A nanobody against a Streptomyces acyl carrier protein

A conserved serine, the one that normally carries the phosphopantetheine arm of an acyl carrier protein, sits in the site this nanobody is modelled against. The target is an acyl carrier protein from Streptomyces. Every structure and effect described here comes from computation, not measurement.

The target sequence is MTNVDMRISDILTGKLDVDPADVTPGASFEDLGLDSLAIVEFTEILQETFEVTFTDDDVSEVDSLADVSTLLRRRGVDV

The starting nanobody, numbered sequentially along its chain, is QVQLQESGGGLVQPGGSLRLSCAASGTGAVLYLMGWYRQAPGKERELVASIRFSGTTKYAESVEGRFTISRDNVKNTLYLQMNSLKPEDTAMYYCRDMLRKSWGQGTQVTVSS

Backbone model:
Amino acid sequence: MTNVDMRISDILTGKLDVDPADVTPGASFEDLGLDSLAIVEFTEILQETFEVTFTDDDVSEVDSLADVSTLLRRRGVDV
Amino acid sequence: QVQLQESGGGLVQPGGSLRLSCAASGTGAVLYLMGWYRQAPGKERELVASIRFSGTTKYAESVEGRFTISRDNVKNTLYLQMNSLKPEDTAMYYCRDMLRKSWGQGTQVTVSS
Repeated sequence: MTNVDMRISDILTGKLDVDPADVTPGASFEDLGLDSLAIVEFTEILQETFEVTFTDDDVSEVDSLADVSTLLRRRGVDV
Repeated sequence: QVQLQESGGGLVQPGGSLRLSCAASGTGAVLYLMGWYRQAPGKERELVASIRFSGTTKYAESVEGRFTISRDNVKNTLYLQMNSLKPEDTAMYYCRDMLRKSWGQGTQVTVSS
């Protein structure tokens, strides 16, 4: 488990009340129980935590936690 | 399932203005991230402007200062006010629910003298 993956999991479980048992790399936002508002909040927390900026197009293209990790790497976040 | 219907396109002279509308139906859920995209002939579809339920907006550099995205949360309607139109704004314009990844059918905007 990478440092980035641990930090993402901490955000989901600690700030968004996601069940830790549901946090897997292939989990979709629906699998995590996140509605549209929670997805918006999650992306805002990610941007603040990792000091990156996502376009709204970026947000619209991610569907799973693996996609989030990929987007962060493309924005220069090193694990 | 959300259904999106655009209207307000047409033919306009350079320097003119148009206001596009997008009516959303088929859902009781809040539409938290909405956007306008456009596709010019021979080009890829591109994001023009987006708006969050909070009212926060973002614009493509090519339209900033000329276009204004807005929303009426009571009517569940998205708007794009387009001012100072140029021939390069000619495109099919699409409304999108960006989190549900739903598209409207599109409305044509043609800017020509």

The serine is the target's Ser36, on a helix with Leu37, Ile39, Val40 and Glu44. Nearby, the target's Asp56, Asp57, Val59 and Ser60 form a second, acidic helical stretch.

The first round puts threonine in place of Arg96 and glycine in place of Leu99, both in the binder's CDR3. Against the starting design, predicted binding is judged worse. Arg96 had hydrogen-bonded to the target's Ser60 and paired with its Glu61, while Leu99 lay against its Ser36. The variant cannot be placed reliably, and neither substitution can be blamed alone.

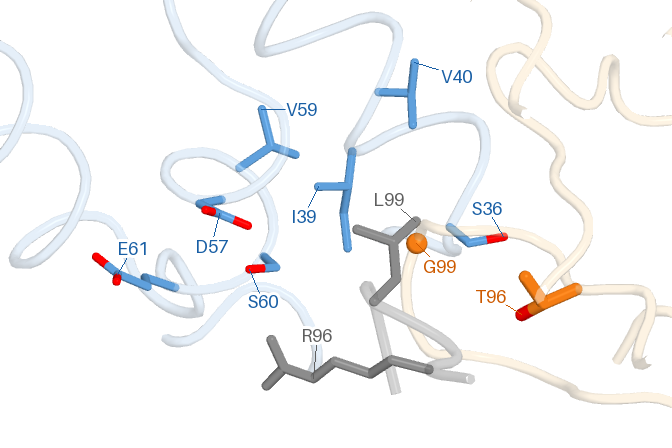
Positions 96 and 99 become threonine and glycine near the target's Ser36, Ser60 and Glu61, with old side chains gray, new ones orange and target residues blue. Throughout, dashed lines are the polar contacts of just the one model drawn; some don't hold up in repeat predictions, and the text doesn't count them.

A variant with glutamate in place of CDR3's Lys101 is built next, and it is predicted to be the weaker binder. The lysine had reached the target's Ser60 backbone and formed a salt bridge with its Asp63. No dependable pose emerges, plausibly because acid now faces acid.

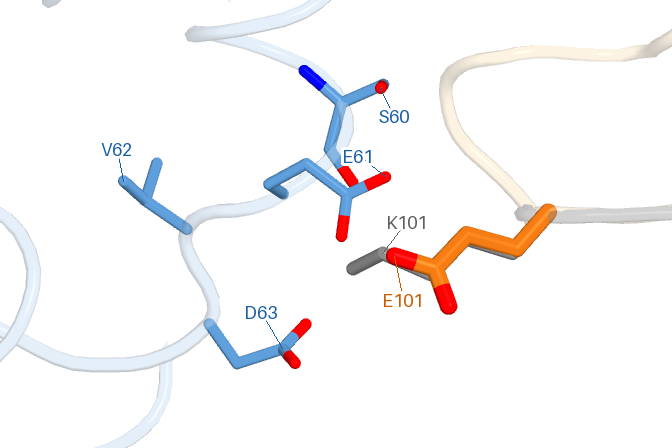
Glutamate replacing Lys101, overlaid on the earlier pose, near the target's Ser60 and Asp63.

Phenylalanine in place of Tyr32 in CDR1, with glutamine in place of Arg52 in CDR2, is computed to bind more weakly than the starting design. Tyr32 had covered the target's Ser36 and Leu37, and Arg52 had bridged its Glu44 and Asp56. The pose becomes uncertain. Lost charge is a plausible cause, though the substitutions are not separated.

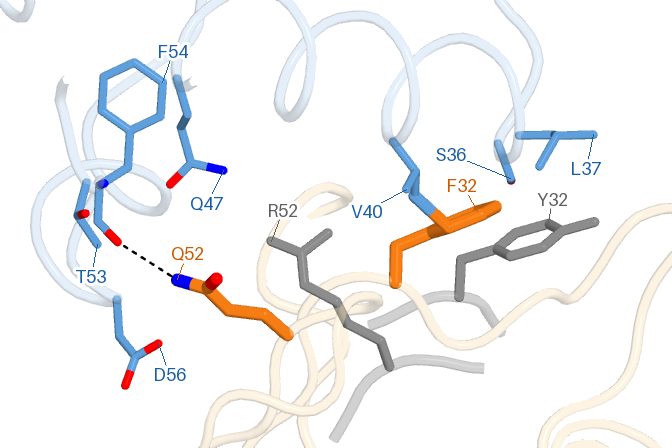
Phenylalanine at 32 and glutamine at 52, with the target's Ser36, Leu37, Val40 and Asp56.

With phenylalanine in place of Leu33 in CDR1, the computed outcome is negative for binding. The leucine had rested against the target's Asp56. A ring may be too bulky there, but the variant's placement is too doubtful to show it.

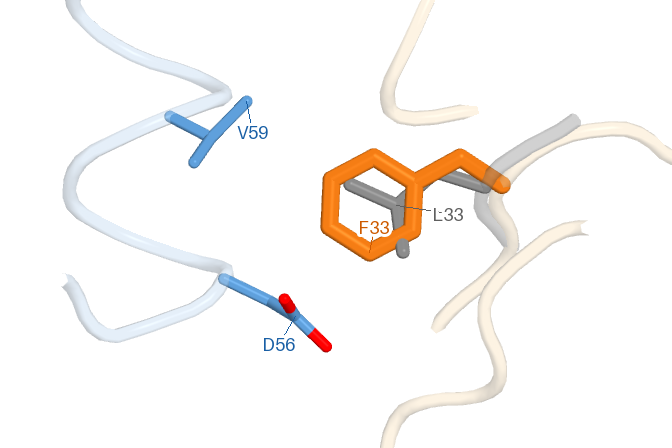
Phenylalanine replacing Leu33, overlaid on the earlier pose, beside the target's Asp56 and Val59.

Tryptophan in place of the binder's Tyr32, together with tyrosine in place of Arg52, is predicted to be probably looser than the starting design. Tyrosine cannot reproduce arginine's salt bridges to the target's Glu44 and Asp56, and tryptophan adds bulk by its Ser36 and Leu37. With no trustworthy pose, either could be responsible.

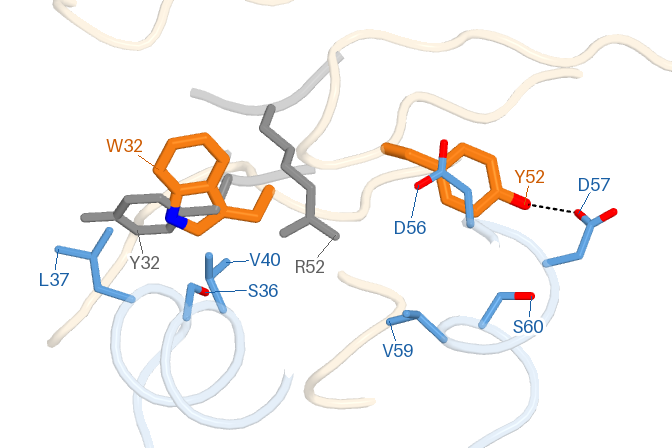
Tryptophan at 32 and tyrosine at 52, with the target's Ser36, Leu37, Val40 and Asp56.

The next round puts isoleucine in place of Leu99 in CDR3, and predicted binding is judged better. Leucine touched only the target's Ser36, whereas isoleucine also reaches Ile39 and Val40, so its earlier branch point seems to suit this nonpolar patch. The binder's Tyr32 gains contact with the target's Val40 and its framework Tyr37 hydrogen-bonds to Ser60, while Arg96 loses its salt bridge to Glu61. This becomes the best design so far.

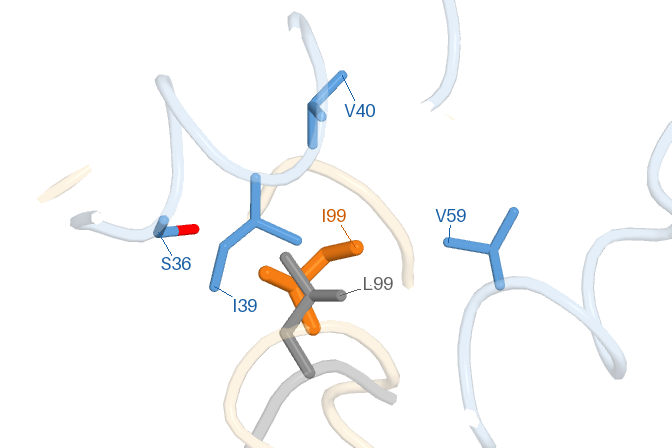
Isoleucine replacing Leu99, with the target's Ser36, Ile39, Val40 and Val59.

Built on that design, a variant with alanine in place of Tyr32 is predicted to be the stronger binder. Alanine still meets the target's Ser36 and Leu37 but gives up Val40. The binder's Val30 now touches the target's Leu37, Leu47 touches Asp56, and Tyr37 leans on Asp57 while losing its bond to Ser60. Removing the ring may let the loop settle closer. Ala32 joins Ile99 in the best design so far.

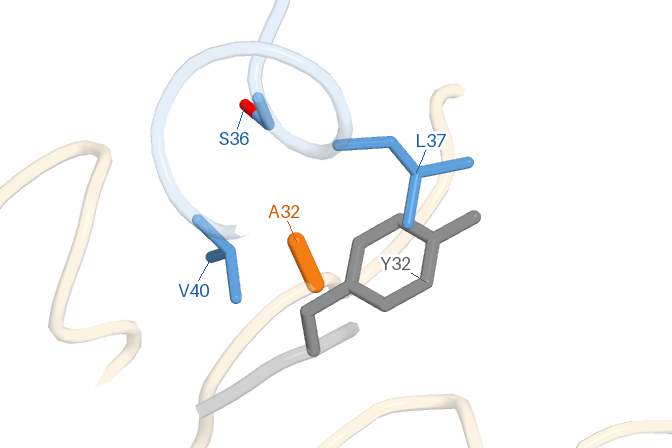
Alanine replacing Tyr32, with the target's Ser36, Leu37 and Val40.

Aspartate in place of CDR3's Arg100 is computed to bind far more weakly than the best design so far. The arginine only grazed the target's Ser36, so lost contacts do not explain this. The variant has no reliable placement, perhaps because an acidic target repels the added negative charge.

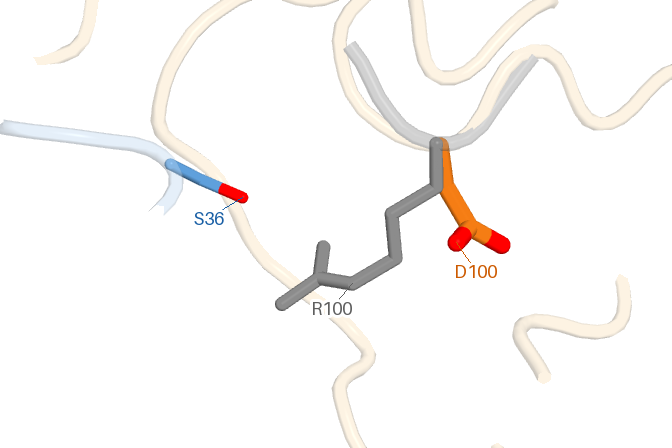
Aspartate replacing Arg100, overlaid on the earlier pose, near the target's Ser36.

With glycine in place of the binder's Arg52, the computed outcome is strongly negative for binding. The arginine had lain along the target's Val40 and paired with both Glu44 and Asp56. Glycine can do none of this, and the pose is left unresolved. This lone substitution suggests that losing Arg52 could also account for the earlier paired results.

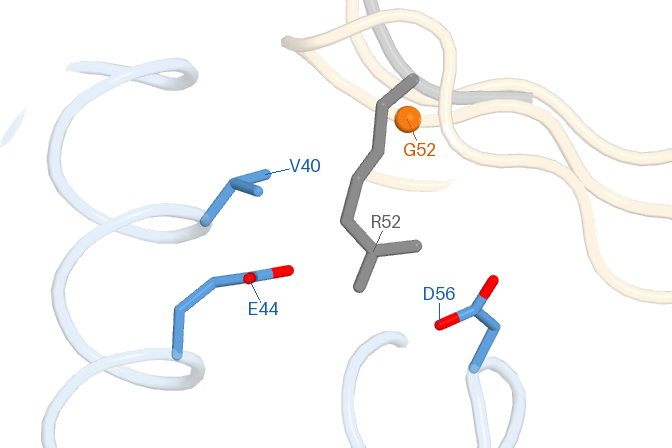
Glycine replacing Arg52, overlaid on the earlier pose, with the target's Val40, Glu44 and Asp56.

Phenylalanine in place of Leu33, now alongside Ala32 and Ile99, is predicted to be probably much looser than the best design so far. Like the leucine, the ring meets the target's Asp56 and Val59, and the binder's Met98 gains a backbone hydrogen bond to Ser60. However, the binder's Tyr37 and Leu47 lose their packing against the target's Asp57, as does Ser50 against Asp56. The ring may be wedging its neighbours away.

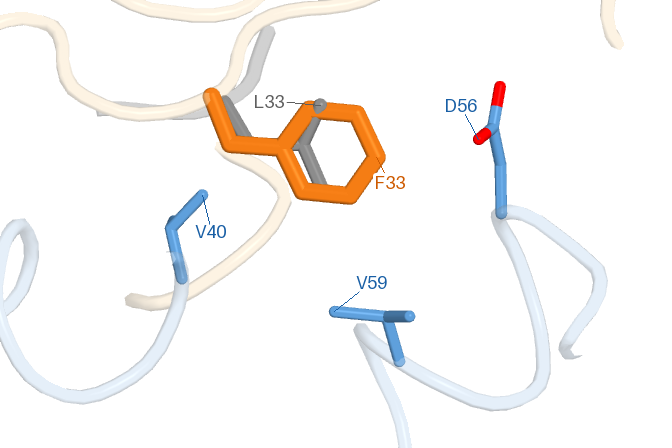
Phenylalanine replacing Leu33, with the target's Val40, Asp56 and Val59.

Another round puts glutamate in place of Ser50 in CDR2, and predicted binding is judged far worse. The serine had sat against the target's Asp56 and hydrogen-bonded to it. No credible pose results, and a longer, acidic side chain would probably both crowd and repel that aspartate.

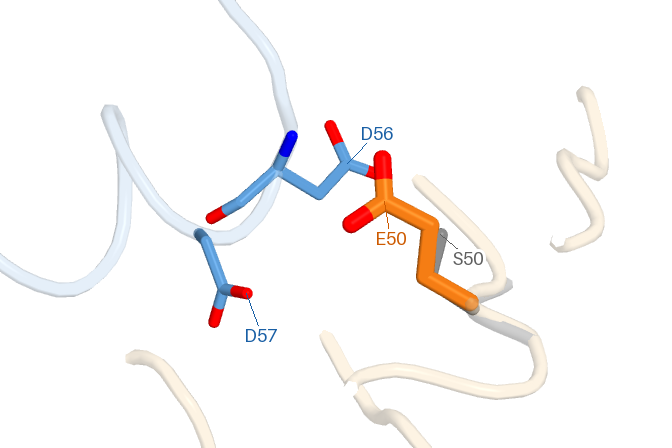
Glutamate replacing Ser50, overlaid on the earlier pose, by the target's Asp56 and Asp57.

A variant with serine in place of the binder's Ile99 is predicted to be much the weaker binder. Isoleucine had spanned the target's Ser36, Ile39 and Val40. The variant cannot be positioned with confidence, which fits a need for nonpolar bulk here, as does the earlier pair containing glycine.

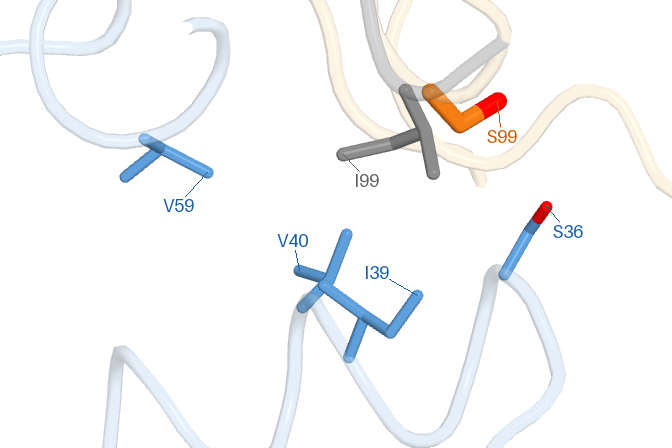
Serine replacing Ile99, overlaid on the earlier pose, with the target's Ser36, Ile39 and Val40.

Lysine in place of the binder's Ser50, with asparagine in place of Arg96, is computed to bind far more weakly than the best design so far. The original residues hydrogen-bonded to the target's Asp56 and Ser60, respectively, and the new arrangement is uncertain. Position 50 may lack room for a long side chain of either charge, but the change at 96 clouds that inference.

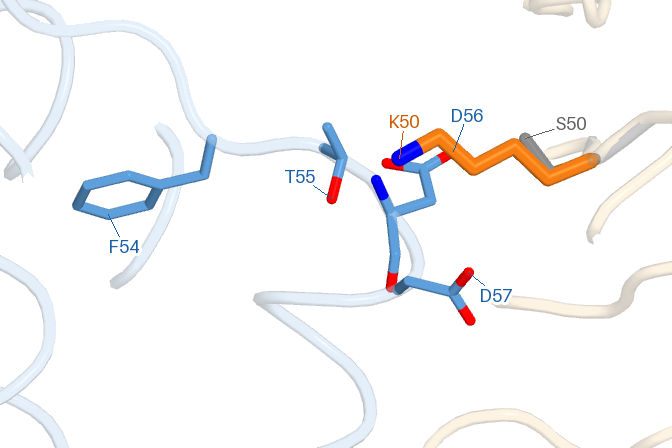
Lysine replacing Ser50, overlaid on the earlier pose, near the target's Asp56 and Asp57.

With tyrosine in place of the binder's Leu33, the computed outcome is strongly negative for binding. Leucine had fitted against the target's Asp56 and Val59, while the variant finds no convincing pose. As with phenylalanine, the ring is probably too large.

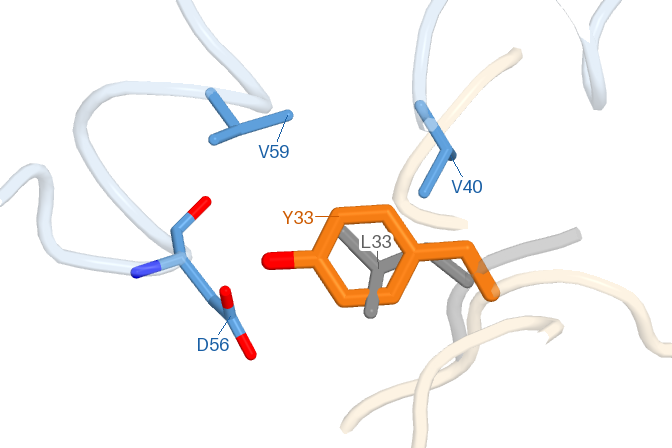
Tyrosine replacing Leu33, overlaid on the earlier pose, with the target's Val40, Asp56 and Val59.

Tryptophan in place of Val30 in CDR1 is predicted to be probably much looser than the best design so far. Valine had made a nonpolar contact with the target's Leu37. The much larger side chain may not fit, although the pose is too uncertain to say.

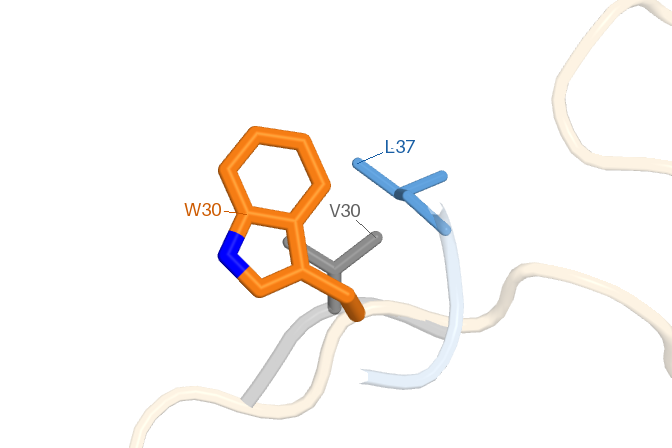
Tryptophan replacing Val30, next to the target's Leu37.

The following round puts leucine in place of Met98 and methionine in place of Arg100, both in CDR3, and predicted binding is judged better. Leucine keeps the old contacts with the target's Asp56 and Ser60, and Met100 makes no consistent contact where arginine had brushed Ser36. The binder's Leu47 stops touching the target's Asp57, and Ser50 rests less closely on Asp56. These contacts do not explain the gain, and neither substitution can take the credit alone. Both enter the best design so far.

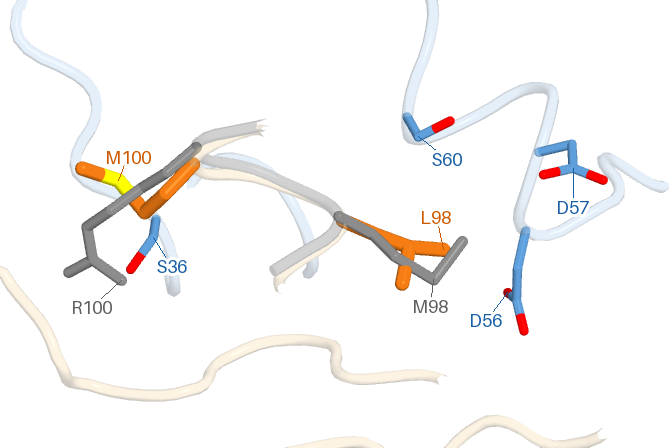
Leucine at 98 and methionine at 100, with the target's Ser36, Asp56, Asp57 and Ser60.

A variant with phenylalanine in place of the new Leu98 is predicted to be the weaker binder. It keeps contact with the target's Asp56 and Ser60 and even adds a backbone hydrogen bond to Ser60, so the contacts do not account for the loss. Leucine stays.

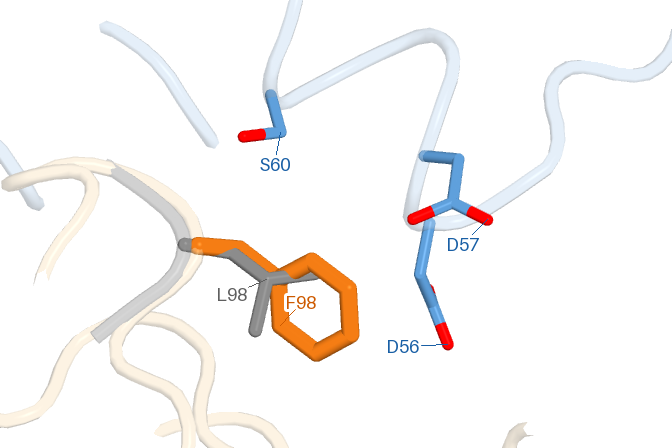
Phenylalanine replacing Leu98, with the target's Asp56, Asp57 and Ser60.

The best design overall carries Ala32, Leu98, Ile99 and Met100. It is predicted to bind far better than the starting design, with a confidently modelled interface.

Its sequence is QVQLQESGGGLVQPGGSLRLSCAASGTGAVLALMGWYRQAPGKERELVASIRFSGTTKYAESVEGRFTISRDNVKNTLYLQMNSLKPEDTAMYYCRDLIMKSWGQGTQVTVSS

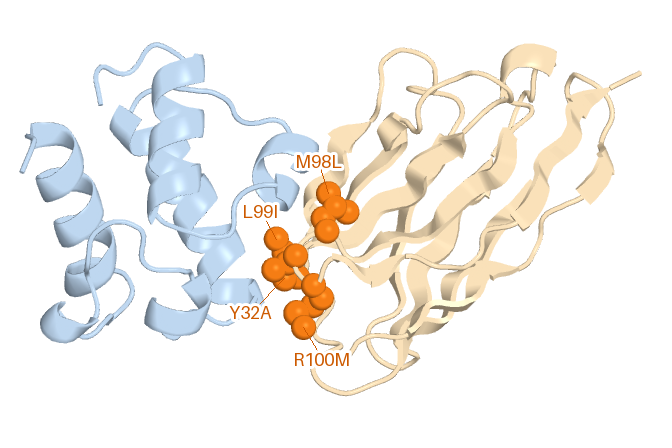
The whole final complex, target pale blue and binder pale orange, with side chains that differ from the start as orange spheres.

The predictions favor a binder that covers the target's nonpolar helix face with compact side chains: isoleucine at 99 against Ser36, Ile39 and Val40, and alanine at 32 and valine at 30 against Leu37, which the binder's Phe53 also touches. Aliphatic residues suit the second helix, with the binder's Leu33 on the target's Asp56 and Val59, and Leu98 on Asp56 and Ser60.

For the target's acids, the predictions favor positive charges and hydrogen-bond donors, notably the binder's Arg52 for Glu44 and Asp56, Lys101 for Asp63, and a small Ser50 for Asp56. The binder's Lys58, Tyr37 and Arg96 also engage the target's Asp56, Asp57 and Ser60, respectively, though none is varied alone. The predictions disfavor acids at binder positions 50, 100 and 101, aromatic rings at 30, 32, 33 and 98, a small polar residue at 99, and the loss of Arg52.